Interviewer: A leucine sits in a loop between an arginine and a glycine on our target, a protein-tyrosine-phosphatase from Puniceispirillum.

The target sequence is: MSIDKPFWNRLDIASLDGADKTGNLGAVLLASCPGLRAHSTATDSDIKDDVERLAAAGADFVLSLIEADDRTRLGVTALDDMIAAVGLENASFPIRDHGVPPKEQTTELEQLLDGVEARIRNGKTIVIHCQAGLGRTGMIAGILLRRFGIDGETAIKTIRQIRLGSIETSAQEDFVKGWG

The starting minibinder, 75 residues long, is: MSLSERALELFREYFGDDYSEEEIRELVEDMLERFEDANDEEELMEAYREWTKDMDDEERYRAFNAAFELLREAR

Folding the sequences together gives this model.
């Protein structure tokens, strides 16, 4: 099992022109779901390996965007336990595949992102993942860049430069652009 | 190994259960043609969207990983 190539891309907000750089900024890792391989559902060994790779890369906190049914389908029901086993914190904010958060969840999302932002400003490295690490992951990363003062168009462009294919649907683009 | 040979190897890994050898070859050839014409990240994103527009989510996941791994190696 090769560990030469990360399944994530690193977003360093401190390197972005126009970002609010208050604090000692950590990083964001935009990732696919730990444990996934080309043609198979995840095994517990693959999940463990990938979670350990995130920890070795300096991750402190994992934000999971997959739904409960996705966890069963992908074979990653042990994911939260394995994240905890390596000493990482995590939270879940499930978003429907290809979807956006429903409007009634806006307060919950804002509170979650308050905690994520505070961690980044305190030097922590945050992992954001869904299944592919593209649509839902890119959308939430875009919202996070908005909170650091980057406009929606620039946030989308930046995230796509870092992880090609991010923010898959026009609804997800509109969510990033319309945030706030 | 050539870029085309490496691309075919990666795509067999990701698509071999669902696609015939001829379908994989066509998919790779289409990708390479589109990506070679892209001159910046915006054009590359547009090429990726057009290349994957008829794929479902699982196919897009596989396409992203195969293409991205290829691009990282070519770097």
């Amino acid at each position: 099992m090769s560990i030469d190539k990360p399944f994530w891309n690193r977003l360093d907000i401190a390197s972005l022109d126009g970002a609010d750089k208050t604090g000692n900024l950590g990083a964001v890792l935009l990732a696919s779901c730990p444990g996934l391989r080309a043609h198979s559902t995840a095994t517990d060994s693959d999940i463990k390996d990938d979670v350990e790779r995130l920890a070795a890369a300096g991750a402190d906190f994992v934000l999971s965007l997959i739904e409960a049914d996705d966890r069963t389908r992908l074979g990653v029901t042990a994911l939260d336990d394995m994240i905890a086993a390596v000493g990482l914190e995590n939270a879940s904010f499930p978003i429907r595949d290809h979807g956006v958060p429903p409007k009634e969840q806006t307060t919950e999302l804002e509170q979650l992102l308050d905690g994520v932002e505070a961690r980044i400003r305190n030097g922590k490295t945050i992992v954001i993942h869904c299944q592919a690490g593209l649509g839902r992951t890119g959308m939430i990363a875009g919202i996070l860049l908005r909170r650091f003062g980057i406009d929606g168009e620039t946030a989308i462009k930046t995230i796509r430069q870092i992880r090609l294919g991010s923010i898959e649907t026009s609804a997800q683009e509109d969510f990033v652009k319309g945030w706030g | 190994m050539s870029l085309s040979e490496r691309a075919l190897e990666l795509f067999r890994e990701y698509f071999g259960d669902d696609y015939s050898e001829e379908e994989i070859r066509e998919l790779v050839e289409d990708m390479l043609e589109r990506f070679e014409d892209a001159n910046d990240e915006e054009e590359l994103m547009e090429a990726y969207r057009e290349w994957t527009k008829d794929m479902d989510d699982e196919e897009r996941y596989r396409a992203f990983n195969a293409a991205f791994e290829l691009l990282r190696e070519a770097r």

How do they meet?

Designer: That leucine, target L164, lies against binder L44 in helix 3 and F64 in helix 4. Every structure and binding effect here comes from computation, not measurement. Each round edits the best binder so far, the reference.

Interviewer: Before I order E13V+R60Q, does it hurt predicted binding?

Designer: Yes, predicted binding suffers, and no reliable pose emerges. E13 in helix 1 hydrogen-bonds to target H39 through its backbone, and R60 in helix 4 bonds to target H98. Valine keeps that backbone, while glutamine loses arginine's reach and charge, but either could be responsible. The start remains the reference.

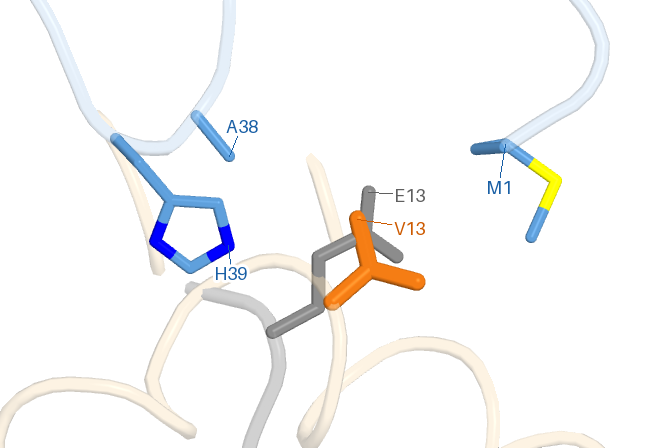
E13V beside target M1, A38 and H39, with the old side chain gray, the new one orange and target residues blue. Dashes in these pictures mark polar contacts in a single prediction; the text follows the consensus of the predictions, so the two can differ.

Interviewer: Is E41Q+M45D+F68N worth pursuing?

Designer: Yes, it is predicted to bind far better and becomes the reference. In helix 3, Q41 keeps target Q161, adds K157 and hydrogen-bonds to the R160 backbone. D45 gives up methionine's contact with target G165 but stays against R160, whose charge plausibly suits it. In helix 4, N68 hydrogen-bonds to target N9, which phenylalanine only grazed. The pose shifts, breaking binder R60's bond to H98, and the edits share the credit.

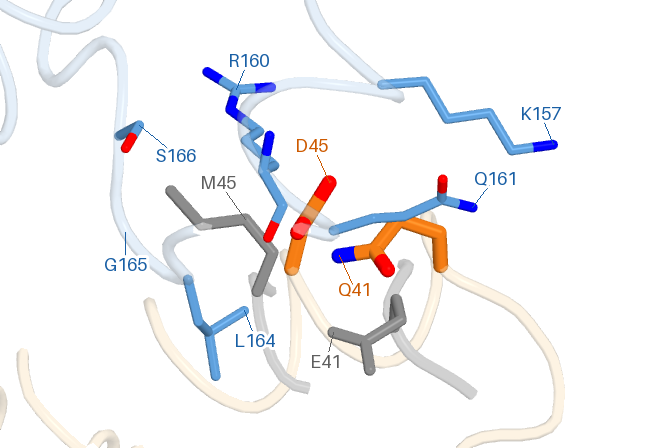
E41Q+M45D near target K157, R160, Q161 and G165.

Interviewer: If the binder carried D18H+Y48F, would binding get stronger?

Designer: No, it is predicted to weaken sharply, with no dependable pose, so both edits are dropped. Loop residue D18 only brushes target H39, while Y48 in helix 3 covers target L164 and G165. Phenylalanine keeps the ring, so these contacts don't explain the loss.

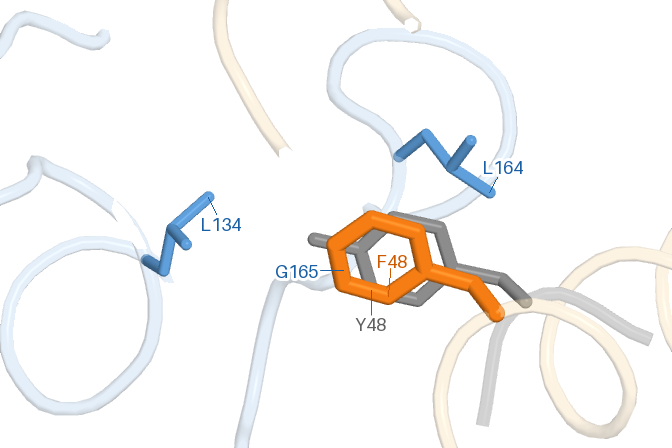
Y48F with target L134, L164 and G165.

Interviewer: Does binding get worse or better with L44N+R72K?

Designer: Much worse, by prediction, and the pose is uncertain. Polar asparagine seems a poor replacement for L44 against target L164. R72 in helix 4 hydrogen-bonds to the backbone of target P6 and W8, which lysine may not manage without arginine's forked tip. The reference stays.

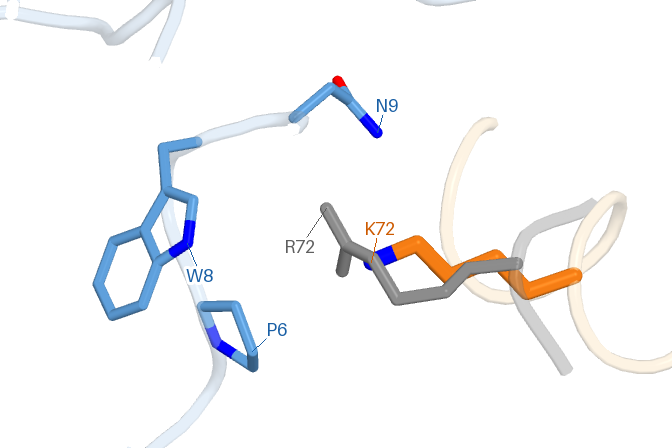
R72K with target P6, W8 and N9.

Interviewer: Would E58F+R72E hurt binding?

Designer: Yes, predicted binding suffers badly, with no convincing placement, so neither stays. E58 in helix 4 skims target A38 and H39, and becomes a bulky ring. Glutamate cannot donate R72's hydrogen bonds to the target backbone. Either could matter.

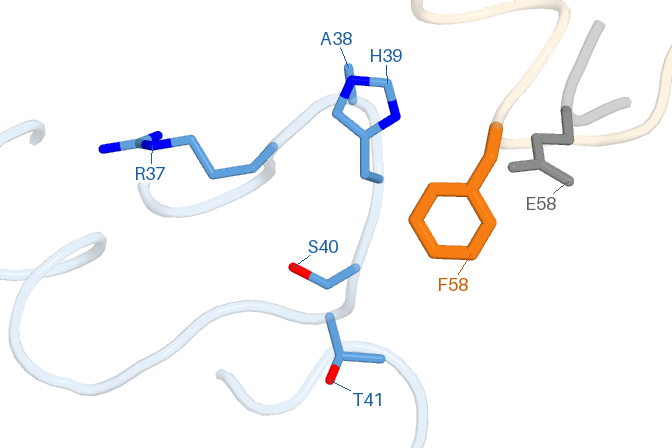
E58F near target R37, A38 and H39.

Interviewer: Is L44W+F64V worth taking further?

Designer: No, it is modelled to bind worse and is set aside. W44 still meets target L164. But where F64 spans target L134, R163 and L164, valine reaches only L134, probably underfilling the patch. Binder N68 picks up R163 and L164, while Q41 loses its hold on target R160 and Q161.

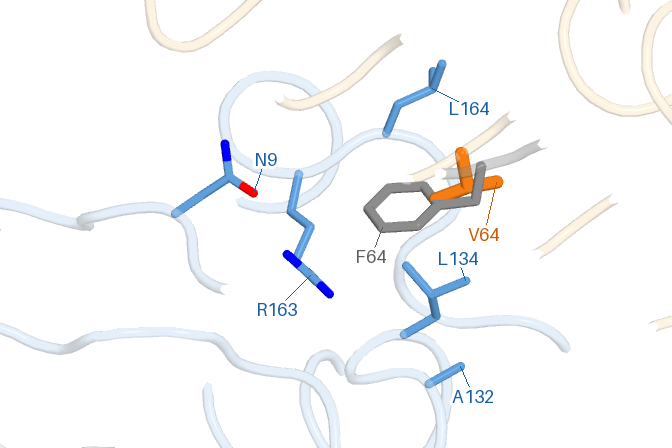
F64V with target L134, R163 and L164.

Interviewer: Would D57N+F64Y strengthen binding?

Designer: No, the prediction is much weaker binding and an unresolved pose. In helix 4, asparagine removes D57's negative charge near target D97, which should ease repulsion, and tyrosine adds a hydroxyl to the ring against target L134. The contacts offer no clear cause, and the reference holds.

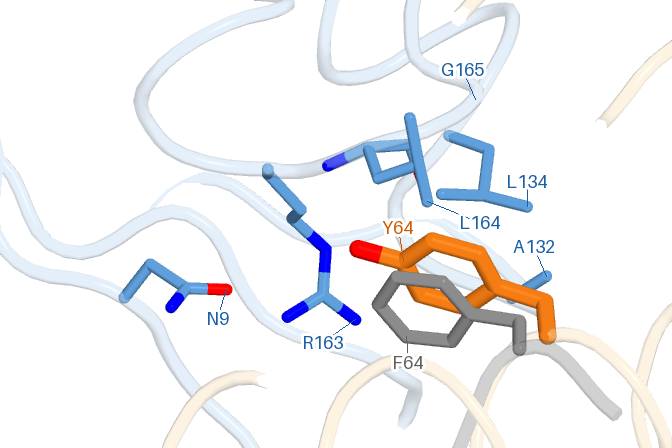
F64Y among target N9, L134, R163 and L164.

Interviewer: Can you tell me whether R62E+L71N makes binding worse or better?

Designer: Worse, most likely, so the predictions keep the reference. In helix 4, R62 touches target A38 and H39, whereas glutamate touches M1 and A38. N71 trades leucine's contact with target L164 for a hydrogen bond to the Q161 backbone, perhaps a poor exchange for nonpolar cover. Binder E69 also loses its salt bridge to target K5.

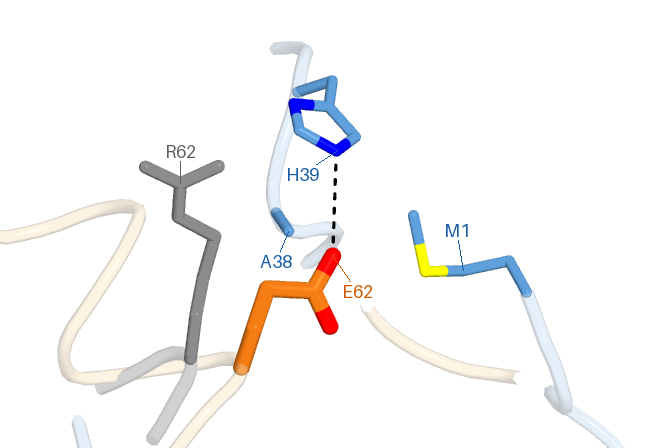
R62E with target M1, A38 and H39.

Interviewer: Before D18T+R72S goes on the order sheet, does it hurt binding?

Designer: Yes, severely in the prediction, with no trustworthy pose, so it goes no further. D18 has little contact to lose at target H39. Serine is probably too short for R72's bonds to the backbone of target P6 and W8, though that edit isn't isolated.

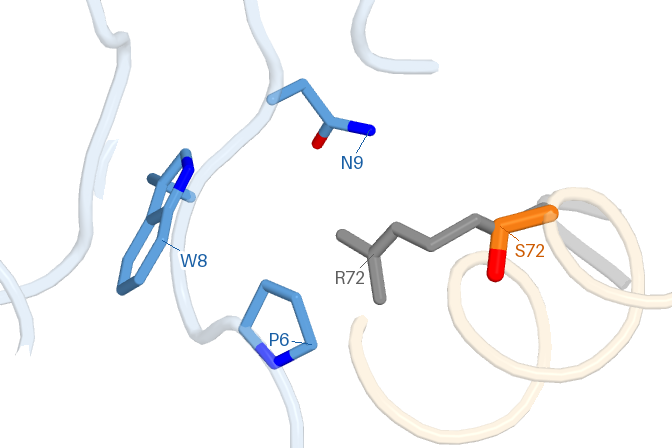
R72S, laid onto the earlier design's pose, near target P6, W8 and N9.

Interviewer: Does D18H+T52I deserve pursuing?

Designer: Yes, it is predicted to bind better and becomes the reference. H18 loses aspartate's faint contact with target H39, and position 52 in helix 3 has no lasting target contact before or after. The gain may be indirect: binder Y61 now hydrogen-bonds to the target L36 backbone and meets R37, leaving S32 and A132.

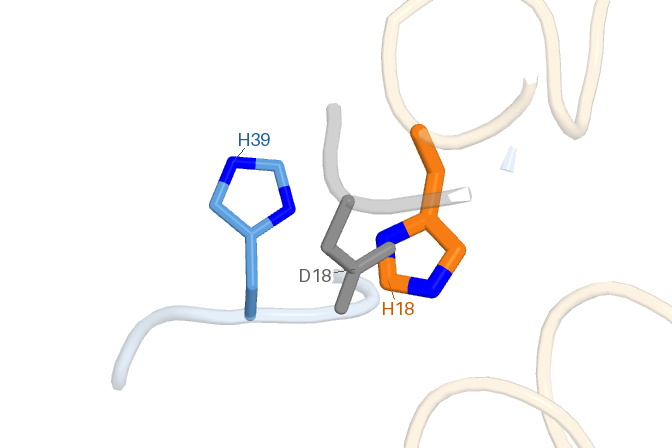
D18H near target H39.

Interviewer: With Y14F+F64W+R72A, would binding get stronger?

Designer: No, it is expected to weaken, so the reference stands. The pose shifts, and position 14 in helix 1 moves from target M1 and K5 to A38. W64 keeps phenylalanine's contacts with target L134 and R163. A72 loses arginine's hold on target P6 and W8 and merely grazes K5, a plausible contributor.

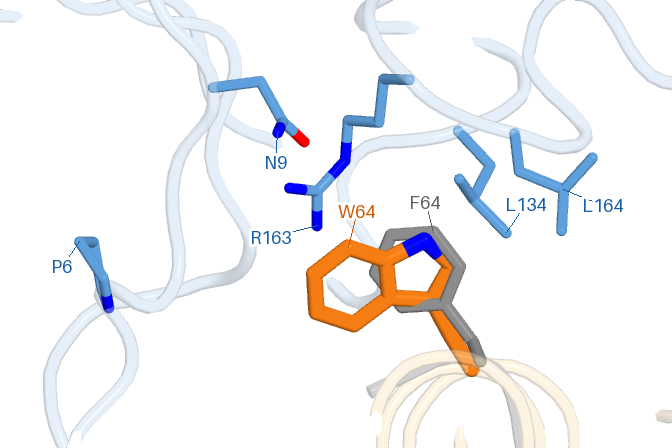
F64W with target L134, R163 and L164.

Interviewer: Is binding worse or better with L44I+R62L?

Designer: Worse, as computed, and neither is kept. I44 scarcely reaches target L164, suggesting that leucine's shape matters as well as its greasiness. L62 keeps target A38 but cannot make arginine's hydrogen bond to H39.

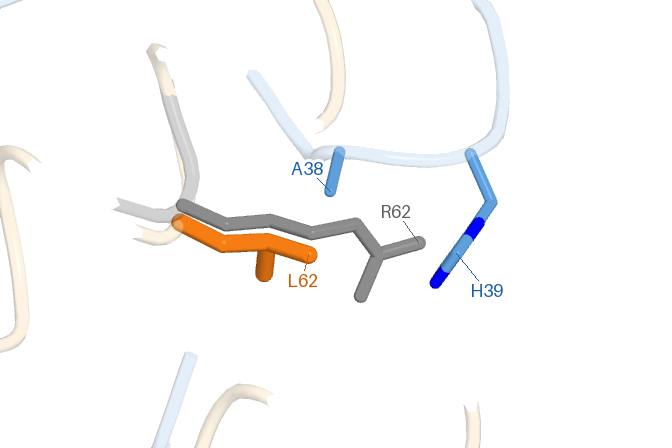
R62L beside target A38 and H39.

Interviewer: Does Y48F+D57A hurt binding?

Designer: No, it is actually predicted to help, and becomes the reference. F48 covers target L164 and G165 as tyrosine did. D57 had no stable contact, while A57 lightly touches target R73, D97 and Q131, perhaps more comfortably without a charge. The pose shifts, and binder D45 gains a hydrogen bond to the target G165 backbone. Y48F and D18H now coexist despite their earlier poor showing, so context evidently matters.

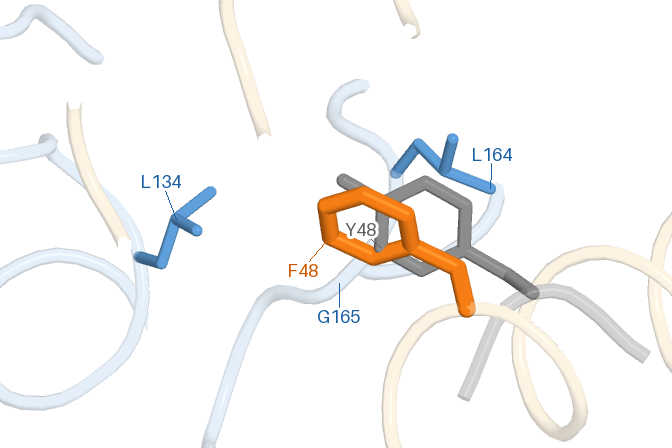
Y48F with target L134, L164 and G165.

Interviewer: Is Y14E+D17Y+F64Y worth pursuing?

Designer: Not for binding, which is predicted to stay about the same, so the reference remains. E14 nearly loses tyrosine's contact with target A38, while loop residue Y17 rests on target H39, which aspartate only brushed. Y64 keeps target L134, R163 and L164 and adds a hydrogen bond to N9, so tyrosine can fit here. Gains and losses may cancel.

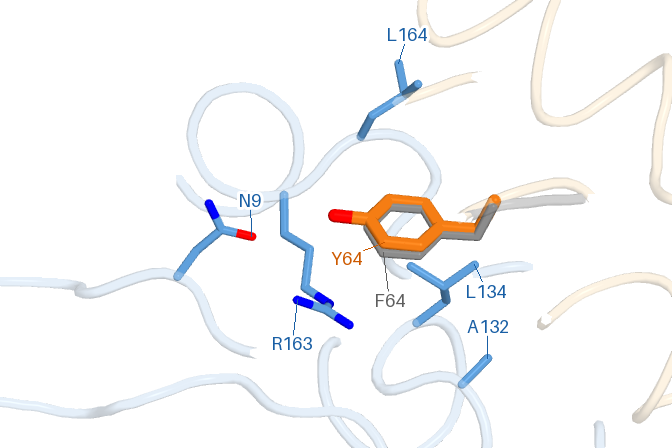
F64Y among target N9, L134, R163 and L164.

Interviewer: If the binder carried E13K+A57P+F64R, would binding strengthen?

Designer: No, modelled binding falls steeply, without a credible pose, and all are discarded. K13 reverses a charge beside target H39, proline may distort helix 4 near target D97, and R64 brings a positive charge to the target's leucines and R163. Any could be at fault.

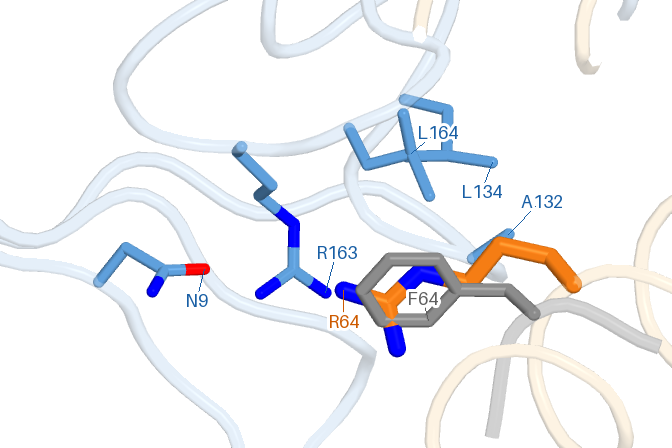
F64R with target L134, R163 and L164.

Interviewer: Which way does binding go with D45V+K53Y+R60N?

Designer: Far worse, the prediction says, with no settled pose, so the reference stays. Valine cannot make D45's salt bridge to target R160. R60 now bridges to target D97 and E168 and hydrogen-bonds to H98, a reach short, neutral asparagine probably lacks. K53 in helix 3 only skims H98, making it a less obvious suspect.

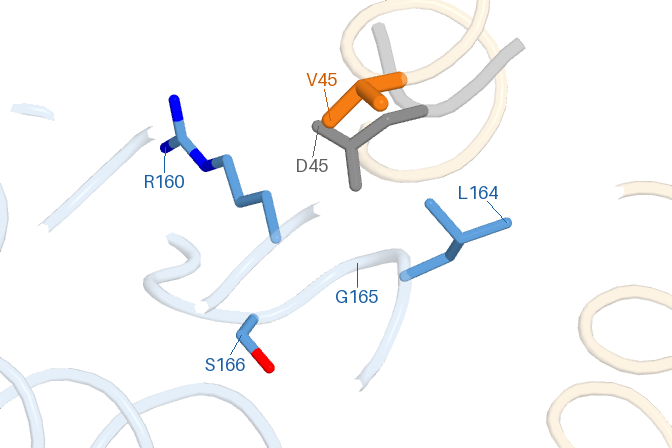
D45V near target R160, L164 and G165.

Interviewer: Before I order R60E+E69F, does it hurt binding?

Designer: Yes, predicted binding suffers greatly, and the pose is doubtful, so neither is adopted. E60 would face the like charges of target D97 and E168, and F69 in helix 4 cannot form glutamate's salt bridge to target K5. Both plausibly contribute.

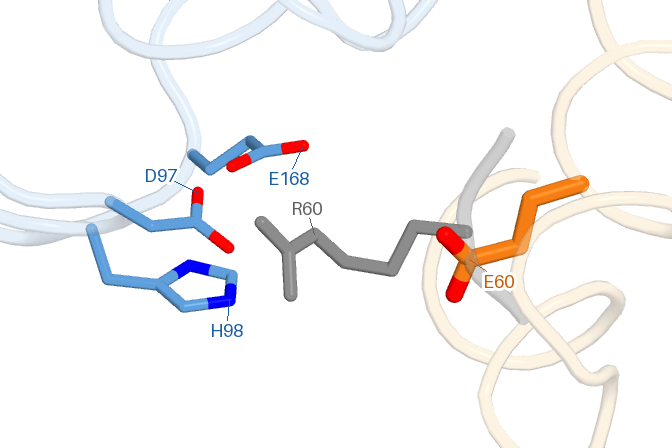
R60E with target D97, H98 and E168.

Interviewer: Which design comes out best?

Designer: The one carrying E41Q+M45D+F68N, D18H+T52I and Y48F+D57A. It is predicted to bind far better than the start, with a confidently modelled interface.

Its sequence is: MSLSERALELFREYFGDHYSEEEIRELVEDMLERFEDANDQEELDEAFREWIKDMDAEERYRAFNAANELLREAR

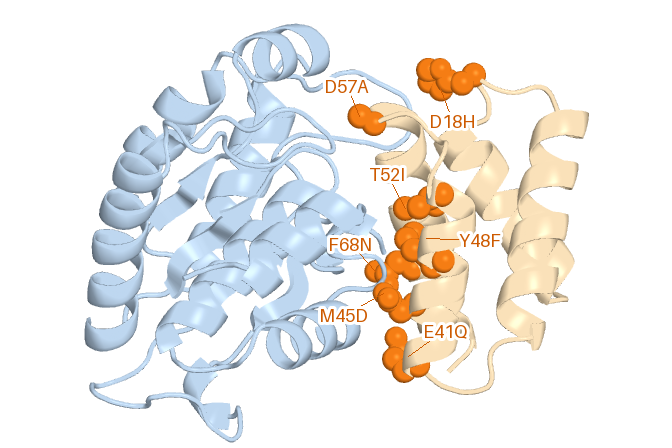
The whole final complex, with the target pale blue, the binder pale orange and side chains that differ from the start as orange spheres.

Interviewer: What does this target want from a binder?

Designer: The predictions favor nonpolar cover around target L134, L164 and G165, with aromatic rings at binder positions 48 and 64 and leucine kept at 44. Around that, they favor matched charges: binder D45 with target R160, R60 with D97 and E168, E58 with R73, and E69 with K5. Binder Y61 and R62 add hydrogen bonds to the target backbone at L36 and A38, while E13 and Y14 rest on target H39 and A38.

They disfavor a small or charged residue at binder position 64 and replacing R60 or R62. Every variant lacking R72 also fares worse, although it isn't among the final design's main contacts. Since edits always come in groups, each preference remains an inference.